# Designing an antibody Fv against a Micromonospora flavin reductase

Target, the flavin reductase or possibly one domain of it: MRPRRAIPHVAMRPLWRCRNCGAEWPCQPARLSLLAEYEGNRVSLLVYLGALAIEAEGQLRQLNPDHEVDLYGRFTHWARAR

Starting Fv, with heavy (HC) and light (LC) chains each numbered sequentially: VH: EVKLEESGGGLVQPGGSMKLSCAASGFDFSKYSMDWVRQSPEKGLEWVAEIDIKAQNYAIHYAESVKGRFTVSRDDSKSSVYLQMNSLRAEDTGIYYCSGGFFVYWGQGTLVTVSA VL: QVVLTQSPGIMSASPGEKVTITCSASSSISAMYWFQQKPGTSPKLWIYSTSKLVSGVPARFRGSGSGTSYSLTISRMEAEDAATYYCQQDSYYDTTFGGGTKLEIK

A model of the two together, with the target as the first chain:
Amino acid sequence: MRPRRAIPHVAMRPLWRCRNCGAEWPCQPARLSLLAEYEGNRVSLLVYLGALAIEAEGQLRQLNPDHEVDLYGRFTHWARAR
Amino acid sequence: EVKLEESGGGLVQPGGSMKLSCAASGFDFSKYSMDWVRQSPEKGLEWVAEIDIKAQNYAIHYAESVKGRFTVSRDDSKSSVYLQMNSLRAEDTGIYYCSGGFFVYWGQGTLVTVSA
Amino acid sequence: QVVLTQSPGIMSASPGEKVTITCSASSSISAMYWFQQKPGTSPKLWIYSTSKLVSGVPARFRGSGSGTSYSLTISRMEAEDAATYYCQQDSYYDTTFGGGTKLEIK
């Protein structure tokens, strides 16, 4: 039996679905992992997520112009708390 | 204007080998994972293999039915993905699709027939 | 491995009729993806993330579901909707497709 390496909860372009669970990225485990990685540096996390949201908007708009109405909220709101 | 074009299919005897190629254009190929999916009347759509991007260390995964016999590879400089198929069996017969961006983009497919 | 069971395997519908295709997963999954395929062509992504329509998909299509139970619904069948529909899910190392539902126009 080959041990399964933990697959990170990273985004798969161009739909921005999670590689591990298939849910819309950022999924809950990805959010927790990023909060831990950026502990004490919330501003850097928000800058990073904002850049990703811009990329995702471009890609998702090409696939579905009527897609997510609040993509910035999806990518960043959970990181602003506290 | 994404385009994926498979080539290399044809007739092959059981136990034989064949290499499929897929040329991509119209997107930043190096940013997208690539998959091979095959289709037959008996099994419908069946995922075969994936190869991920450089940022994911070009991680490779195979369906159990092809593991050890098939090898997927990619060449980002040529925007191409390949499937080397060895020890072919009758049940490998089908249309082989190249798919990118985790099934967002599909080629037209190339027919592989494994028959004595 | 997550097994996707589509129902029905084949069905016919008259123009204007409501169509429902189901896809059941052998264990709970987070999202369902649907593909349309017409004879002689490759599959096309039709619905992603359970309920979101790809650009160009008519608004009469709807995707819904959660857990182990998912569906694709056409509110009013049109002749152009005749095709085979596949559901698809993925989890780490476990990419699977349903067996397909062939939808015919009466």

However plausible, the structures and binding effects below are computed predictions, never measurements.

## Design 1

Predicted binding deteriorates after HC Y32F, HC G101Y and LC Y92N. In the starting Fv, our first template, HC Y32 lies against target R13 and P14, which HC G101 only grazes (residues without a chain label are the target's). LC Y92 packs against I7 and makes a backbone hydrogen bond with N20. The variant cannot be placed reliably, so no single swap can be blamed.

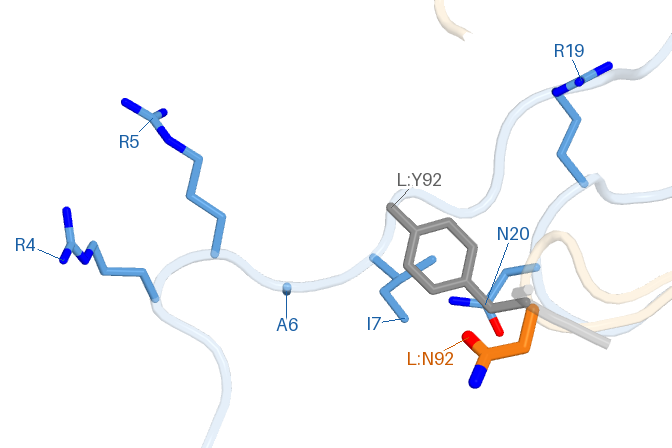
LC Y92N near target I7, R19 and N20, with the old side chain gray, the new one orange and target residues blue. Here and below, any dashes link polar atoms that lie close in one sampled model; the description keeps to bonds found in a majority of the models.

## Design 2

HC D28T has essentially no predicted effect. Neither side chain holds a contact with the target from this CDR-H1 position, which probably explains the indifference, although HC F102 picks up packing against R19. The template stays.

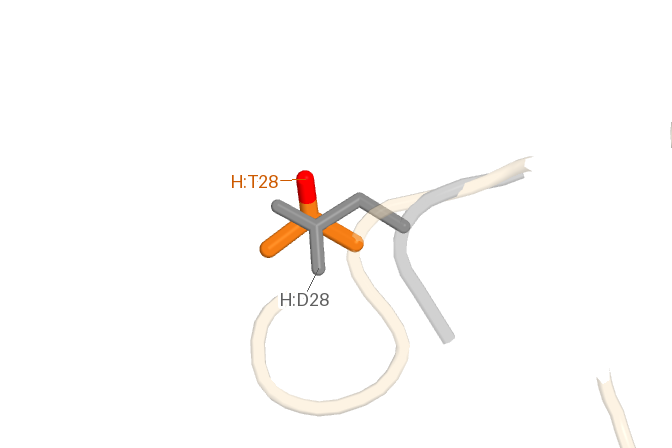
HC D28T, with no target residue close enough to draw.

## Design 3

Together, HC Y105V, LC Y48S and LC S55V seem to hurt modelled binding badly. In the template, HC Y105 covers P14, framework residue LC Y48 covers L15 and N64, and LC S55 meets L63 and P65. No trustworthy pose emerges for the variant, but losing two aromatic rings plausibly removes too much packing surface.

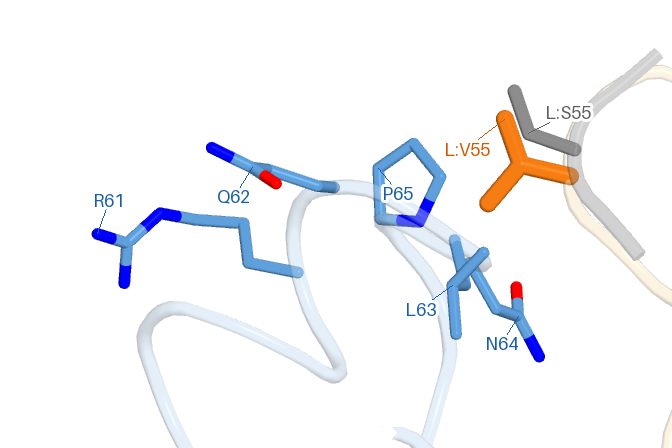
LC S55V near target L63, N64 and P65, with the variant laid onto the template's pose.

## Design 4

Predicted binding improves after HC S33W and LC S55G. The CDR-H1 serine scarcely reached M12, whereas tryptophan spreads its broad ring against M12 and R19. In CDR-L2, glycine gives up packing on P65 but keeps the backbone hydrogen bond to L63, which needs no side chain. Elsewhere, HC D52 loses its salt bridge to R19. The added packing may outweigh these losses, though neither swap is tested alone. This becomes the template.

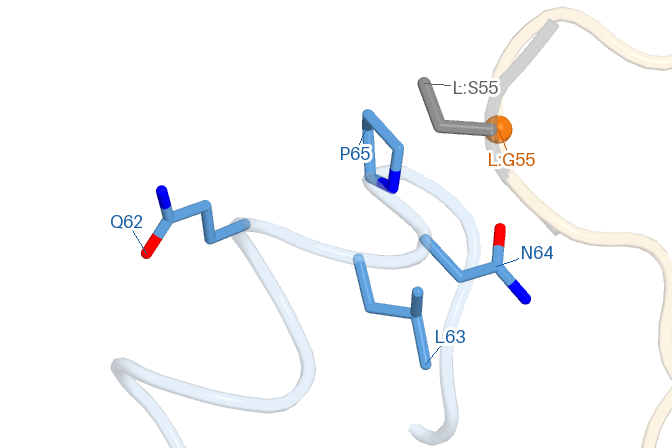
LC S55G beside target L63, N64 and P65.

## Design 5

The combination of HC Y32E, LC L53I and LC Y93F is predicted to be unfavorable. Although glutamate might seem a good partner for R13, it forms no salt bridge and loses the tyrosine's P14 packing and Q59 hydrogen bond. LC F93 keeps I7 but leaves R19 and N20, while LC I53 preserves a backbone bond to N64. The loss at HC 32 is a reasonable suspect, and the template stands.

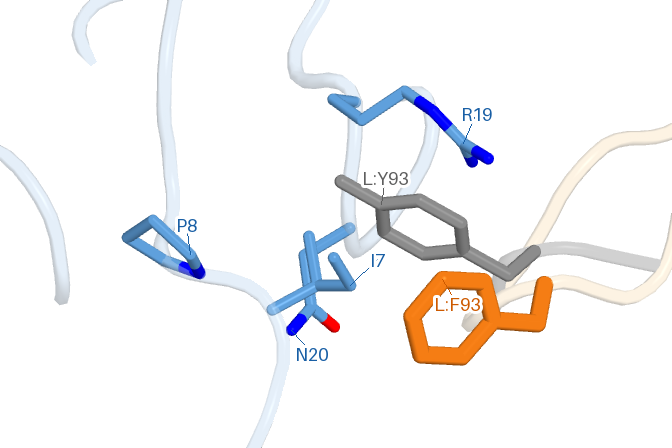
LC Y93F near target I7, R19 and N20.

## Design 6

The swaps HC F102S, LC D90I and LC Y93E seem to help predicted binding. In CDR-H3, serine keeps the M12 contact and hydrogen-bonds to R17, giving up the ring's packing on R17 and R19. In CDR-L3, isoleucine trades a salt bridge with R17 for packing, and LC E93 makes no lasting contact. Arginine has a hydrocarbon stem as well as a charged tip, so a nonpolar neighbor may suit it. All three swaps enter the template, with their separate contributions unknown.

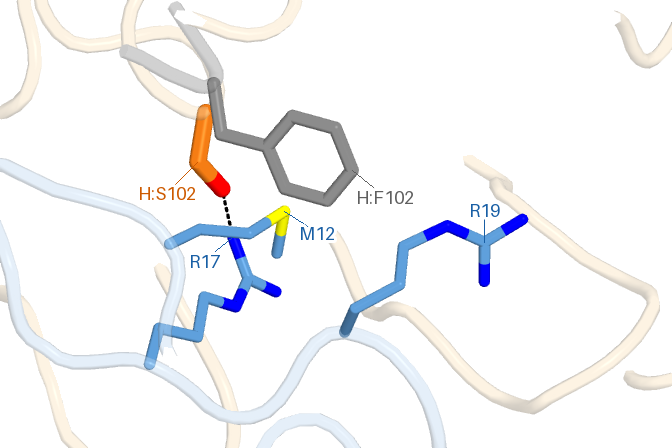
HC F102S among target M12, R17 and R19.

## Design 7

Modelled binding deteriorates after LC Y48E and LC S49H. Glutamate keeps L15 and gains a salt bridge to R17, but abandons L63 and N64. Histidine packs against R17 and G22 instead of hydrogen-bonding to E24. The pose shifts, and HC E50 loses its salt bridge to R19. The new ion pair apparently cannot repay these losses.

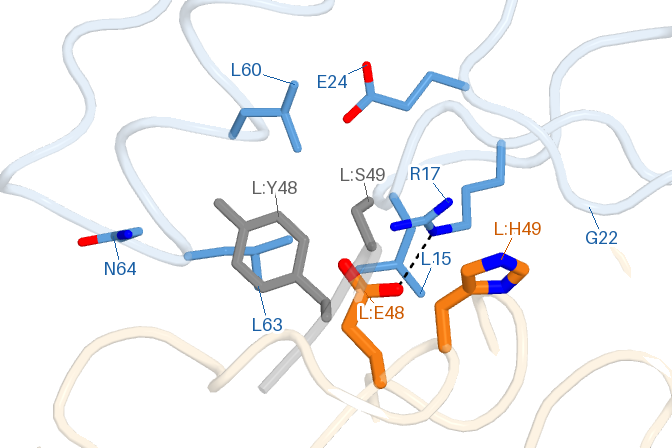
LC Y48E and LC S49H near target L15, R17, E24, L63 and N64.

## Design 8

LC T95I is predicted to be favorable. Threonine at this CDR-L3 position has no stable contact, while the larger, nonpolar isoleucine reaches R19. HC S102 loses its hydrogen bond to R17, yet the swap wins unaided, suggesting that packing around R19 is valuable. It joins the template.

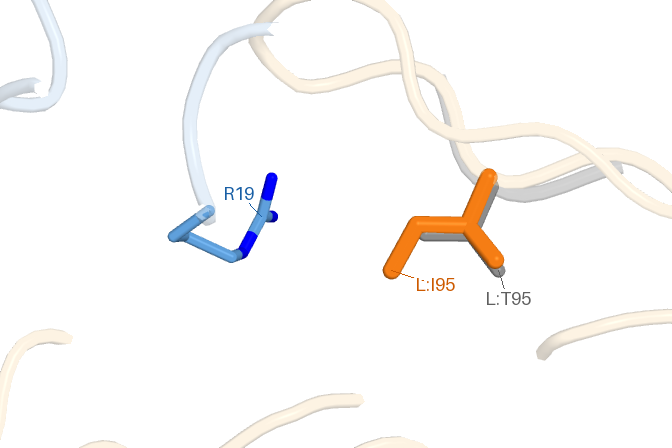
LC T95I beside target R19.

## Design 9

Combining HC W33V, HC S102Y and LC G55S seems to hurt computed binding. Valine loses the tryptophan's contacts with V10 and M12, probably because it is too short. HC Y102 adds packing on R19 and LC S55 on L63, but the pose moves, separating HC H61 from I7 and LC S30 from A23. The template is retained.

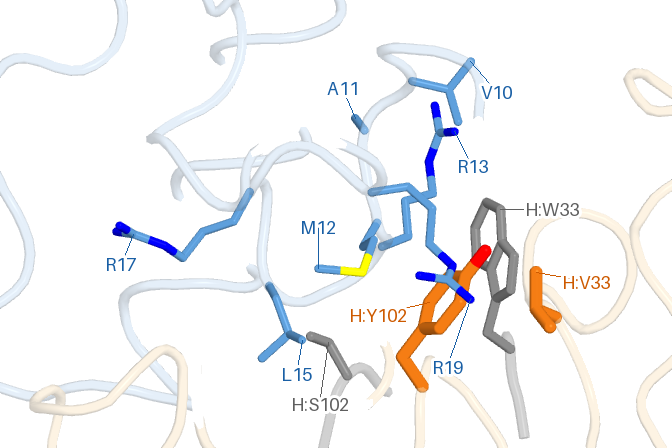
HC S102Y and HC W33V near target V10, M12 and R19.

## Design 10

Predicted binding deteriorates sharply after LC S30Y, LC Y33Q and LC Y92L. LC Y30 adds C21 to its A23 contact. However, LC Q33 offers only a hydrogen bond to R17, where tyrosine packed on L15 and R17 and bonded to the G22 backbone. LC L92 keeps the backbone bond with N20 but loses R4, R5, A6 and R19. Each lost tyrosine supplied both a ring and a hydroxyl, a pairing that is probably hard to replace.

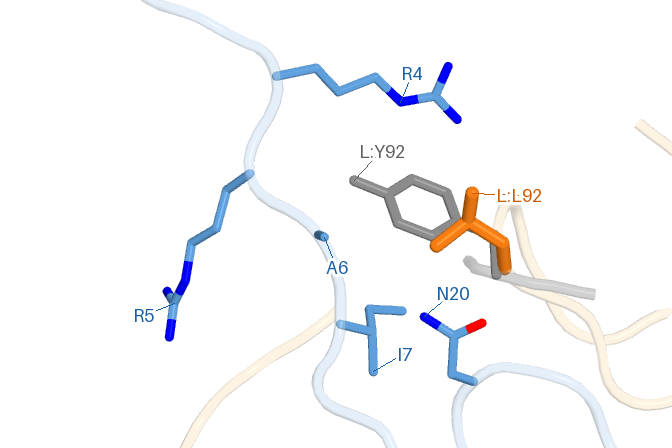
LC Y92L near target R4, R5, A6 and N20.

## Design 11

The pair HC S102D and LC Y33W is predicted to be strongly unfavorable. Aspartate gains a salt bridge to R17 and extra packing. Tryptophan keeps R17 but loses L15 and the hydrogen bond to the G22 backbone. The pose shifts, perhaps because both larger side chains crowd the space around R17.

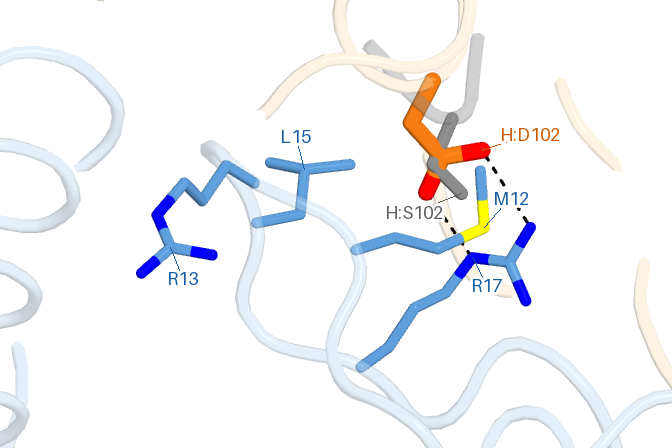
HC S102D near target M12, L15 and R17.

## Design 12

The set HC S102A, LC G55S and LC I90H seems to hurt modelled binding severely. Alanine still touches M12, but LC S55 lacks the backbone bond to L63, and histidine leaves R17 and R19 for M12 as the pose changes. A rigid, polar ring may fit between the arginines less well than isoleucine, though this design does not isolate that effect.

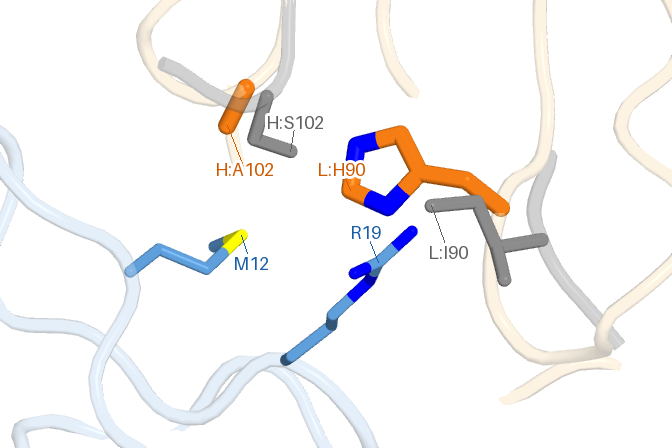
LC I90H and HC S102A near target M12 and R19, with the old binder laid onto the new pose.

## Design 13

Computed binding deteriorates after HC E50Q, LC K52R and LC I90A. Neutral glutamine reduces the R19 salt bridge to a hydrogen bond, and alanine is too small to pack against R17 and R19. LC R52 keeps the E24 salt bridge and adds V69, but remains near the like charge of R74. The looser hold on the target's arginines probably dominates.

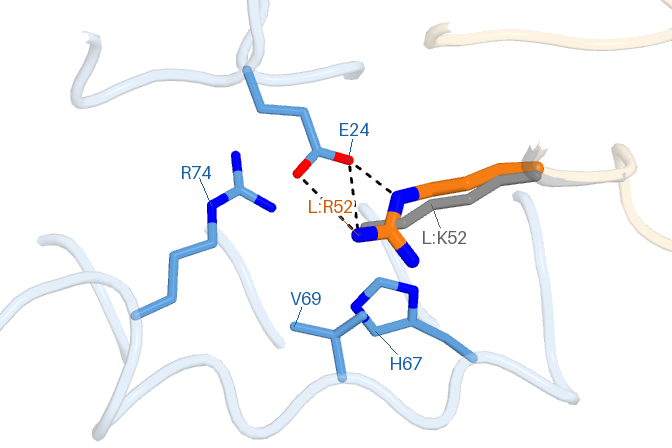
LC K52R near target E24, V69 and R74.

## Design 14

LC Y48F with LC Q88L is predicted to be highly unfavorable. Phenylalanine preserves packing on L15, L63 and N64 but lacks the hydroxyl to bond with N64. Leucine likewise loses glutamine's hydrogen bond to R17. Either bond may matter, as may the accompanying loss of heavy-chain packing on I7, V10 and R19. The template is still design 8.

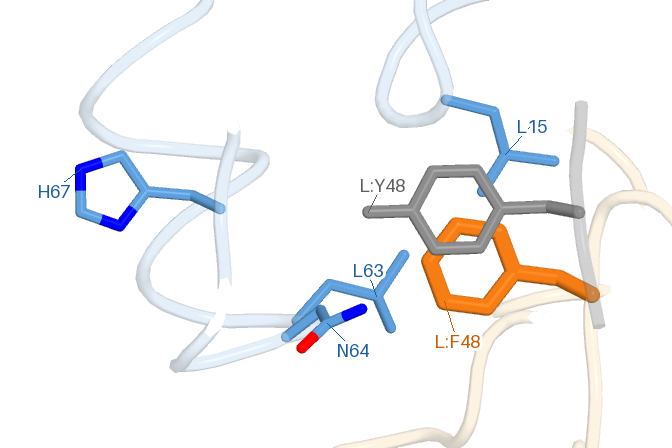
LC Y48F near target L15, L63 and N64.

## Design 15

The swaps HC D52A, HC A55S and LC S91T seem to help predicted binding. Neither CDR-H2 position holds a target contact before or after, and LC 91 only brushes N20 with either side chain. Nearby, HC S102 regains its hydrogen bond to R17 and LC Y92 packs against N20, while contacts with A6 and V10 are lost. The swapped residues' own contacts do not explain the gain. All three are carried into the template.

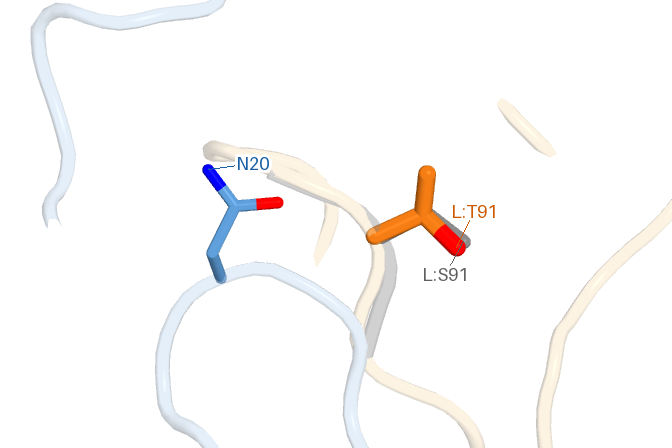
LC S91T beside target N20.

## Design 16

Predicted binding deteriorates greatly after HC G101N alone. Asparagine packs on M12 and R13 and hydrogen-bonds to the R13 backbone, where glycine hardly touched the target. Its neighbor HC S102, however, loses its M12 packing and R17 hydrogen bond, turning to L15 and the M12 backbone. CDR-H3 may need glycine's small size or backbone freedom, which would also fit the tyrosine result in design 1.

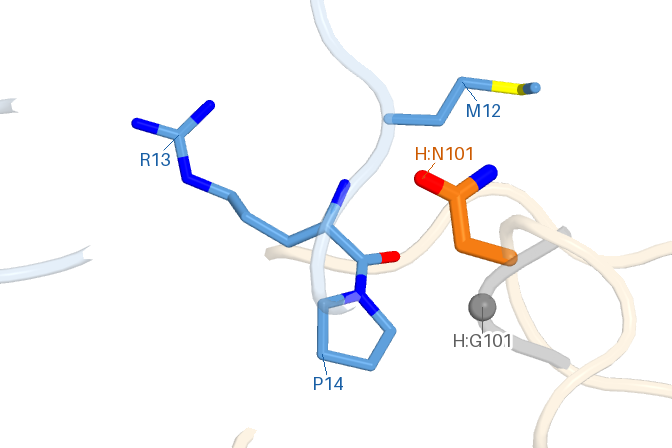
HC G101N near target M12, R13 and P14.

## What this target wants

Design 15 is the best overall, with a confidently modelled interface and far better predicted binding than the start. It carries HC S33W, D52A, A55S and F102S, and LC S55G, D90I, S91T, Y93E and T95I.

Its sequence is: VH: EVKLEESGGGLVQPGGSMKLSCAASGFDFSKYWMDWVRQSPEKGLEWVAEIAIKSQNYAIHYAESVKGRFTVSRDDSKSSVYLQMNSLRAEDTGIYYCSGGSFVYWGQGTLVTVSA VL: QVVLTQSPGIMSASPGEKVTITCSASSSISAMYWFQQKPGTSPKLWIYSTSKLVGGVPARFRGSGSGTSYSLTISRMEAEDAATYYCQQITYEDITFGGGTKLEIK

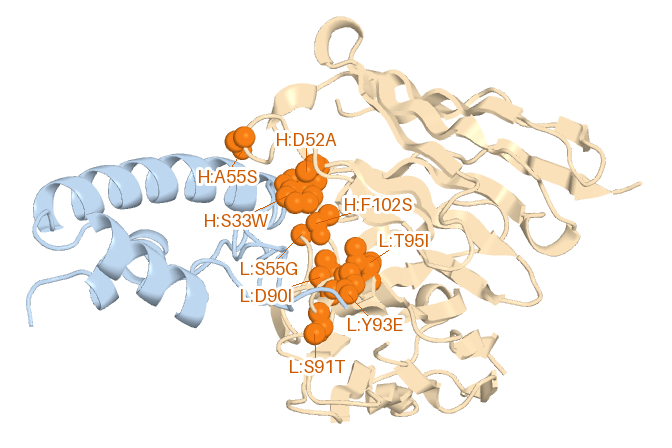
The final complex, with the target pale blue, the binder pale orange and side chains that differ from the start as orange spheres.

The predictions favor surrounding the target's loop residues R17 and R19 with both packing and polar partners. HC W33 and LC I90 supply the packing, HC E50 supplies a salt bridge, and HC S102 and LC Q88 supply hydrogen bonds. LC I95 helps when introduced, although its R19 contact does not persist in the final model.

Around this center, the models favor tyrosines: HC Y32 and Y105 at P14, LC Y33 at L15, R17 and G22, LC Y48 at L15, N64 and helical L63, and LC Y92 at R4 and N20. They also favor glycine at HC 101, while LC G55 suffices for the backbone bond to L63. Most of these preferences come from combined swaps and remain tentative.

The predictions argue against replacing those tyrosines, adding a side chain at HC 101, or trading established packing for a new salt bridge. Extra contacts at one position are a poor guide when they displace the contacts around it.